User: The target is a DUF2493 domain-containing protein from Pseudomonadota.

Target sequence: MTIIVCGGRHFSNYSYLHGFLNCLNIIRPITRIRHGNASGADTYADEWARNLGIPREPCPAHWVRYGKAAGPIRNGDMLSMGDVDLVVAFPGGRGTADMVEQAKAAGVGVILA

Starting antibody Fv, numbered sequentially along its heavy (H:) and light (L:) chains: VH: QVQLQQSGPELVKPGASVKISCKASGYTFTDSPMNWVKQRPGQGLEWIGRIILKYDFTNYSEKFKGKATLTADKSSSTAYMHLSSLTSVDSAVYFCARGPSGTVGGYYMEYWGQGTSVTVSS VL: DILLTQSPAILSVSPGERVSLSCRASQSISKFLHWYQQRTNGSPRPLIKYASQLLSGIPSRFSGSGSGTDFTLNINSVESEDIADYFCQQGKGIKLTFGAGTKLELK

The two are predicted to dock like this:
Amino acid sequence: MTIIVCGGRHFSNYSYLHGFLNCLNIIRPITRIRHGNASGADTYADEWARNLGIPREPCPAHWVRYGKAAGPIRNGDMLSMGDVDLVVAFPGGRGTADMVEQAKAAGVGVILA
Amino acid sequence: QVQLQQSGPELVKPGASVKISCKASGYTFTDSPMNWVKQRPGQGLEWIGRIILKYDFTNYSEKFKGKATLTADKSSSTAYMHLSSLTSVDSAVYFCARGPSGTVGGYYMEYWGQGTSVTVSS
Amino acid sequence: DILLTQSPAILSVSPGERVSLSCRASQSISKFLHWYQQRTNGSPRPLIKYASQLLSGIPSRFSGSGSGTDFTLNINSVESEDIADYFCQQGKGIKLTFGAGTKLELK
Repeated sequence: MTIIVCGGRHFSNYSYLHGFLNCLNIIRPITRIRHGNASGADTYADEWARNLGIPREPCPAHWVRYGKAAGPIRNGDMLSMGDVDLVVAFPGGRGTADMVEQAKAAGVGVILA
Repeated sequence: QVQLQQSGPELVKPGASVKISCKASGYTFTDSPMNWVKQRPGQGLEWIGRIILKYDFTNYSEKFKGKATLTADKSSSTAYMHLSSLTSVDSAVYFCARGPSGTVGGYYMEYWGQGTSVTVSS
Repeated sequence: DILLTQSPAILSVSPGERVSLSCRASQSISKFLHWYQQRTNGSPRPLIKYASQLLSGIPSRFSGSGSGTDFTLNINSVESEDIADYFCQQGKGIKLTFGAGTKLELK
């Protein structure tokens, strides 16, 4: 399945994130991850996928072009770039809450990790 | 109940401007983006642009850049569209349409206003 | 911009017939394709979101299918109240586009 991973920029529990994704991957194989290319959860998810040879799609926000709307626009784009099966949300702030809210509006399942 | 109430019909001369209002009720105005759509008589729908109220961001279809300006008054829960330098091709019905709550772009338009007819007479 | 091509442009039917309306996207839009009905002098009414999900209050004779570039709206047994224009709309990214529409009319 293709998943989106999100979480806080200061999320620091990489062992928990890696363990969670390992367990999820056993239950339902992950074939592609998409993330916002931020620090914290996004970086750890990227590292997890790289270590396993799983394709990764980093999706940075365009701050110069969109200003304070850049993060939310990028989150919407991640849902629409291609088929997404699941959003996995690690603890985070407003950006993570926005990702979860948009995923629910798009009818994409969300796991709060 | 979510309602979008648009201002009444406009009859204007070529070269004039018009400002159409869309008053929203029944939801938190800033939680959903507001879209604007044009429909000429007997023709299809054209997306004009969107205001993302939560982040004060607007984006437009290329065709309508320089023609339409989208604004809003958050205190009155009212979205506005200003159309400038009107010509006969601007004669149309204009709709406001709200996206789903919690979204910023890219989705369907869940609720629609009743439409505002603009007629540009020669 | 993502172009949406709807076919046919006009479809003449009798009540009770099953109809299929096509919408094709110029590039993949995943499931981000939505369908609207517009009756004469009315506002567009959303019928189907995300290719296949019926909106609340829409009769079950309506259904949608497709993903990627090819999408279909079906009306299982057309009723006289279904005589309207039908539009597809893509919702990928922050710019939206509509198809040109299919006019459904009585024979």

Reply: All structures and effects described here are computed predictions about the binding interface, not measurements.

User: What does H:p.Tyr107Phe do in the first round?

Reply: Predicted affinity holds about level, so the starting design remains the current lead. In CDR-H3, H:Tyr107 hydrogen-bonds to target Gln102 and rests against Ala106. Phenylalanine lacks the hydroxyl and only grazes Gln102, which suggests that these contacts contribute little.

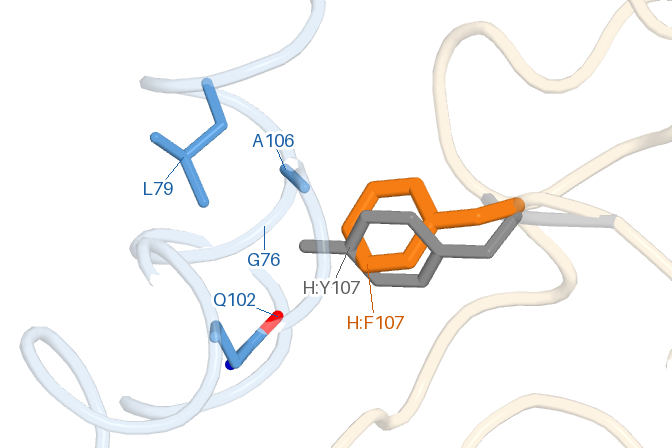
H:p.Tyr107Phe near target Gln102 and Ala106, with the old side chain gray, the new one orange and target residues blue. The close-ups each come from a single predicted structure, whose polar contacts are dashed; the text goes by what most predictions agree on, which may be fewer bonds.

User: What about H:p.Phe57Val?

Reply: Predicted affinity falls. The CDR-H2 ring lies across target Tyr66, Ala69 and Ile73, a hydrophobic patch on a helix, whereas valine reaches only Ala69. H:Val104 gains contact with target Ile73, and L:Ser30 bonds to the target's Asp83 backbone, but these apparently cannot replace the ring.

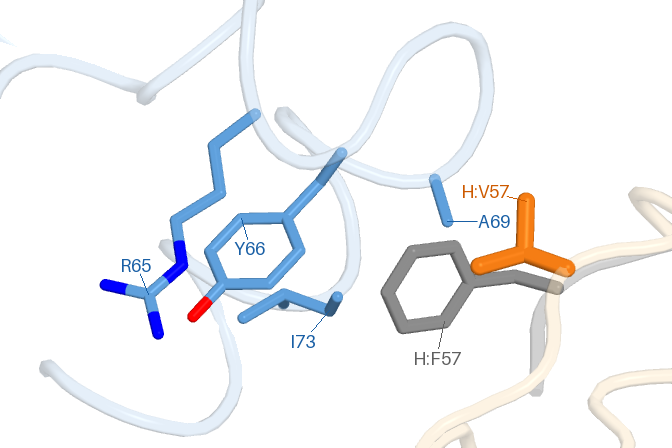
H:p.Phe57Val beside target Tyr66, Ala69 and Ile73.

User: And H:p.Phe57Met at the same position?

Reply: Here predicted affinity falls sharply. The variant has no reliable placement on the target, so its contacts cannot be read. Methionine is hydrophobic but flexible, and the patch may need a flat, rigid surface.

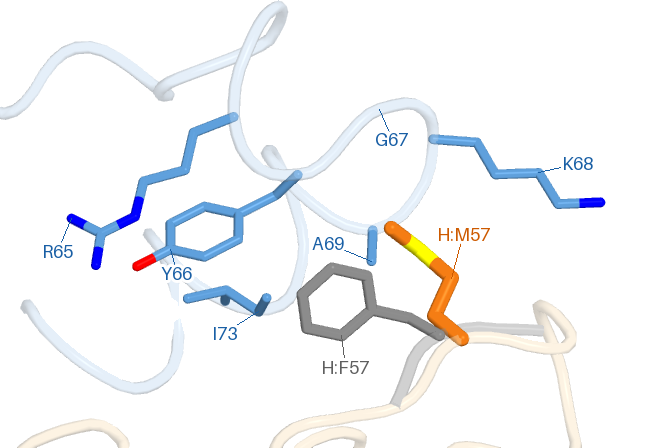
H:p.Phe57Met laid onto the earlier pose, with target Tyr66, Ala69 and Ile73.

User: How does L:p.Phe32Thr fare?

Reply: It lowers predicted affinity. In CDR-L1, L:Phe32 covers target Leu79, Ser80 and Ala106, while threonine keeps only Ser80. The likely cost is hydrophobic contact lost with nothing gained in return.

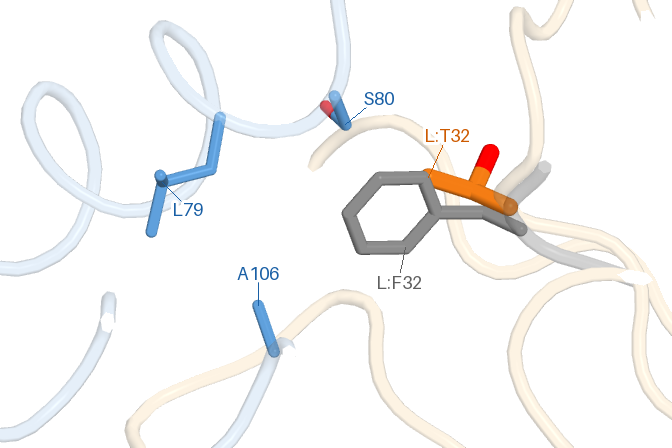
L:p.Phe32Thr near target Leu79, Ser80 and Ala106.

User: What happens with H:p.Gly105Thr?

Reply: Predicted affinity rises, and this variant becomes the current lead. The CDR-H3 glycine has no lasting contact with the target. Threonine settles against target Ile73, and neighboring H:Val104 now reaches it too. The branched side chain probably helps bury this hydrophobic residue and may also steady the loop.

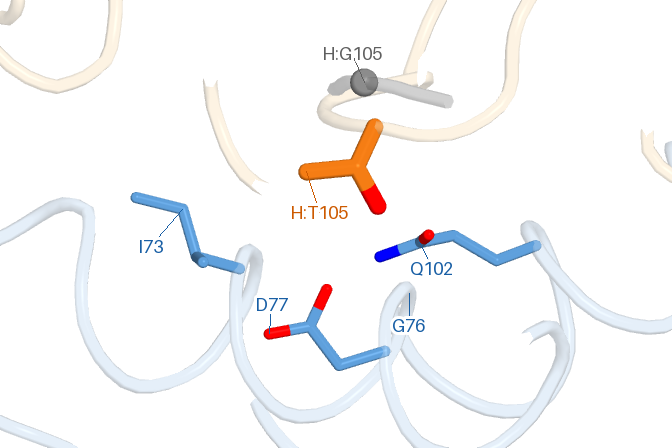
H:p.Gly105Thr with target Ile73, Gly76 and Asp77.

User: What does H:p.Phe57Arg do to that design?

Reply: It brings a steep fall in predicted affinity. The ring's contacts with target Tyr66, Ala69 and Ile73 give way to an uncertain binding arrangement. A charged, flexible side chain seems poorly suited to this patch, consistent with the preference for a ring over valine or methionine.

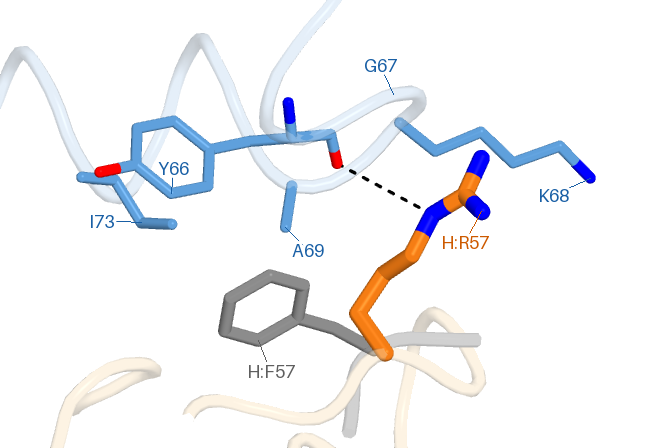
H:p.Phe57Arg beside target Tyr66, Ala69 and Ile73.

User: And the nearby substitution H:p.Tyr55Arg?

Reply: Predicted affinity again falls a long way. In the current lead, this CDR-H2 tyrosine lies against target Ala69 and Pro72; with arginine, no dependable pose emerges. Aromatic rings stack well on proline, so losing that fit is a plausible cause, as is adding positive charge near target Lys68.

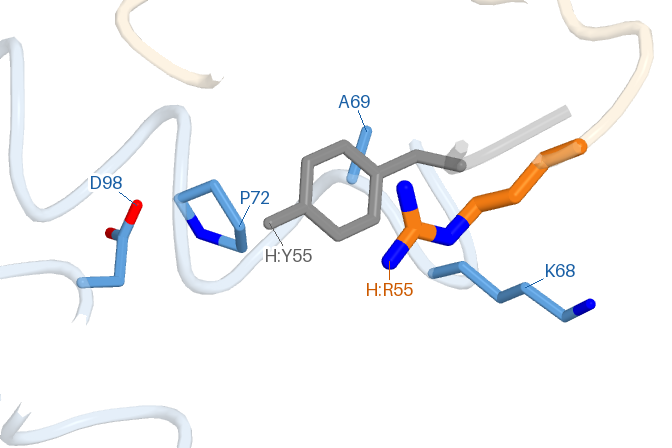
H:p.Tyr55Arg laid onto the earlier pose, with target Lys68, Ala69 and Pro72.

User: What comes of L:p.Lys92Leu?

Reply: The result is a fall in predicted affinity. Lysine and leucine both touch target Ser80 from this CDR-L3 position, so the contacts do not explain the difference.

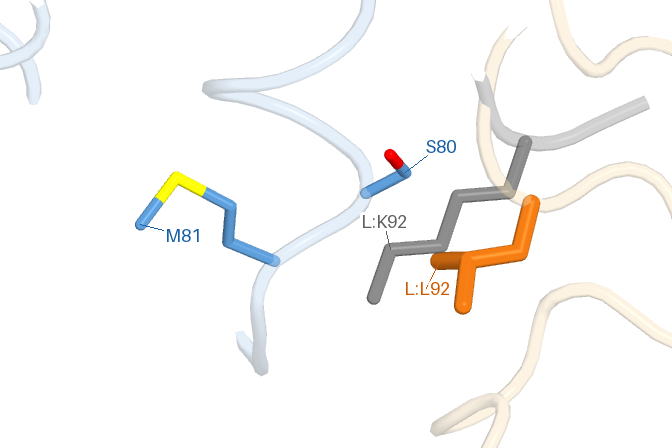
L:p.Lys92Leu next to target Ser80 and Met81.

User: How about L:p.Ser30Lys?

Reply: Predicted affinity falls. The CDR-L1 serine touches Gly82 and hydrogen-bonds to Asp83 in a target loop. Lysine keeps the Gly82 contact but loses the bond and forms no salt bridge, despite the nearby acid. H:Thr105 also loses contact with target Ile73. A short hydrogen-bond donor seems to fit here better than a long, charged one.

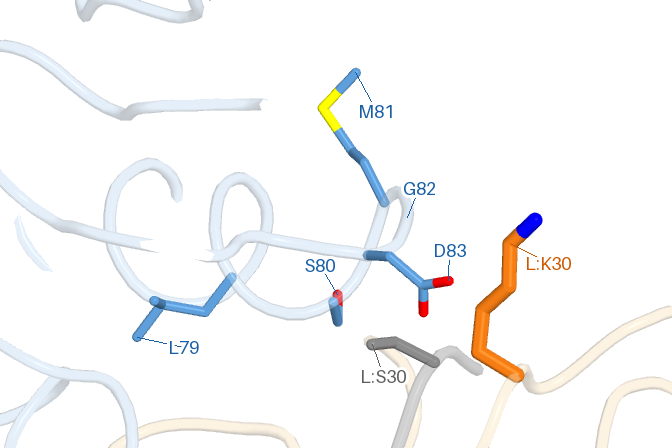
L:p.Ser30Lys near target Gly82 and Asp83.

User: What is the effect of L:p.Ile94Phe?

Reply: This substitution reduces predicted affinity. Both side chains meet target Tyr66 and Ile73 from CDR-L3, but the variant loses the salt bridge between H:Asp56 and target Lys68. The larger ring may nudge the binder out of position without finding a new partner.

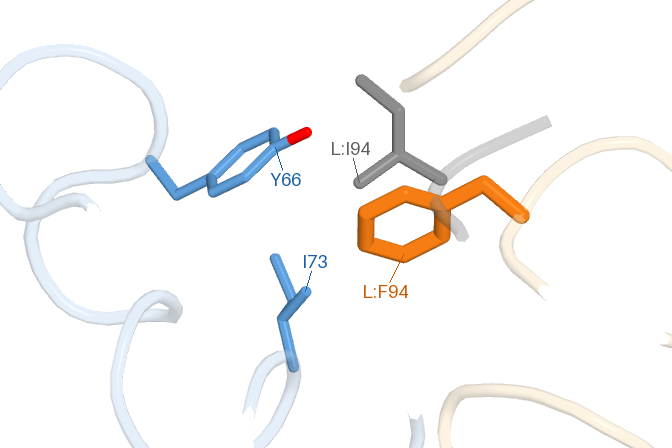
L:p.Ile94Phe with target Tyr66 and Ile73.

User: And H:p.Val104Leu?

Reply: Predicted affinity falls here too. Leucine touches target Pro72 and Ile73 just as valine does, so the contacts offer no explanation. The compact valine may simply suit the shape of CDR-H3 better.

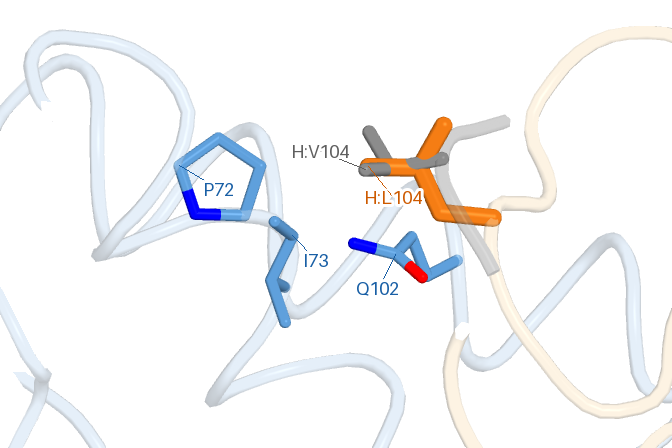
H:p.Val104Leu beside target Pro72 and Ile73.

User: What does H:p.Tyr107Phe do now that H:Thr105 is present?

Reply: This time predicted affinity rises, and the substitution joins H:Thr105 in the current lead. Neither tyrosine nor phenylalanine holds a stable target contact in this background, leaving the cause unclear. With the bond to target Gln102 already gone, the hydroxyl may be dispensable. Comparison with the first round shows that a substitution's effect can depend on its neighbors.

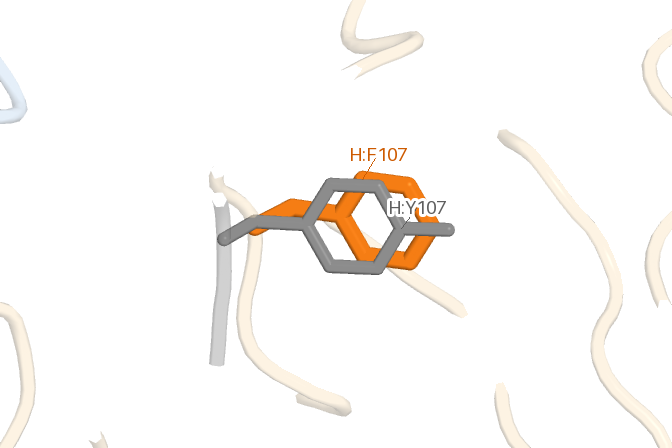
H:p.Tyr107Phe, with no target residue close enough to be drawn.

User: What about L:p.Phe32Gly?

Reply: Predicted affinity rises, making this the current lead. The ring's contacts with target Leu79 and Ser80 disappear, the pose shifts, and glycine forms a backbone-to-backbone hydrogen bond with target Met81. Elsewhere, H:Ile52 meets target Ile73, H:Lys54 forms a salt bridge with target Glu101, and H:Val104 reaches target Gln102, while L:Tyr50 leaves target Ala105.

Removing the side chain entirely may let the backbones approach each other. Threonine, tried in an earlier background, gives up the ring without gaining that bond.

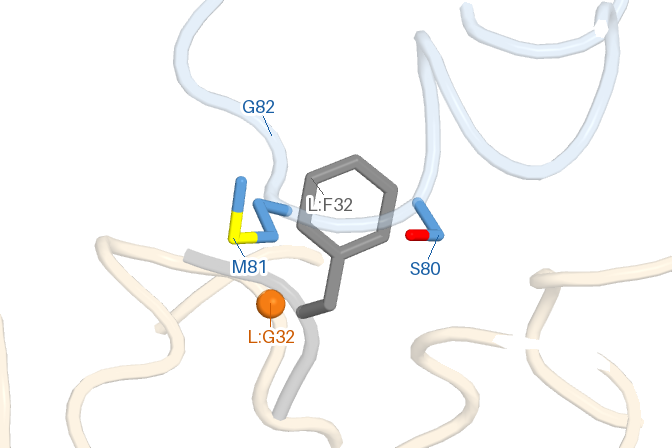
L:p.Phe32Gly with target Ser80, Met81 and Gly82, the old binder laid onto the new pose.

User: How does L:p.Ile29Pro turn out?

Reply: It lowers predicted affinity, so isoleucine stays. Either residue only brushes target Met81. H:Tyr55 gains a hydrogen bond to target Asp98 and H:Phe107 gains contact with target Ser80, so the contacts do not account for the fall. Proline might distort CDR-L1 beside the residues that hold the target loop.

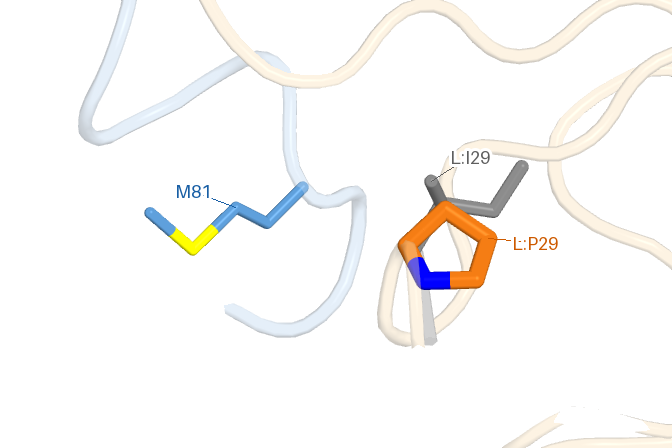
L:p.Ile29Pro near target Met81.

User: Which design is best overall?

Reply: The one carrying H:p.Gly105Thr/H:p.Tyr107Phe/L:p.Phe32Gly. Its predicted affinity is far above that of the starting design, and its interface is modelled with confidence.

Final sequence: VH: QVQLQQSGPELVKPGASVKISCKASGYTFTDSPMNWVKQRPGQGLEWIGRIILKYDFTNYSEKFKGKATLTADKSSSTAYMHLSSLTSVDSAVYFCARGPSGTVTGFYMEYWGQGTSVTVSS VL: DILLTQSPAILSVSPGERVSLSCRASQSISKGLHWYQQRTNGSPRPLIKYASQLLSGIPSRFSGSGSGTDFTLNINSVESEDIADYFCQQGKGIKLTFGAGTKLELK

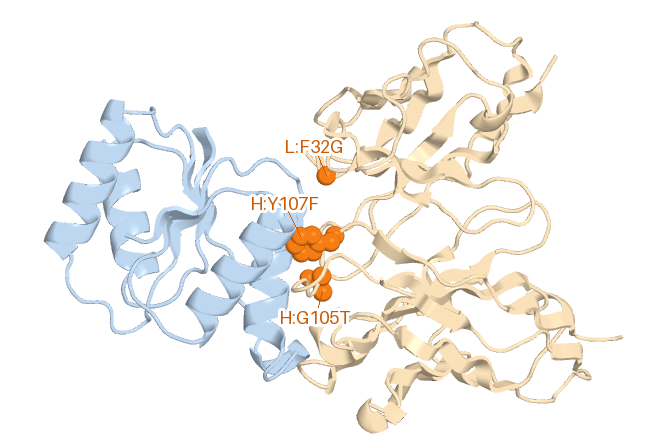
The final complex, with the target pale blue, the binder pale orange and side chains that differ from the start as orange spheres.

User: What does this target want from a binder?

Reply: The predictions favor close hydrophobic cover of the helical face formed by target Tyr66, Ala69, Pro72 and Ile73. Aromatic rings at H:Tyr55 and H:Phe57 appear to anchor it. Branched side chains at H:Ile52, H:Val104, H:Thr105 and L:Ile94 surround target Ile73, and H:Thr105 also hydrogen-bonds to its backbone. With that threonine present, phenylalanine is preferred over tyrosine at H:107, where it finally rests against target Ala106.

At the target loop from Met81 to Asp83, the predictions favor small residues and backbone pairing. L:Gly32 and L:Lys31 bond to the Met81 backbone, L:Ser30 bonds to Asp83, and L:Lys92 lies against Met81. The salt bridge from H:Lys54 to target Glu101 and the backbone bond from L:Gly93 to target Asp77 may add support, though neither is tested alone.

The predictions argue most strongly against arginine at H:55 or H:57 and methionine at H:57. They also disfavor valine at H:57, extra bulk at H:104 or L:94, lysine at L:30, threonine at L:32, leucine at L:92 and proline at L:29.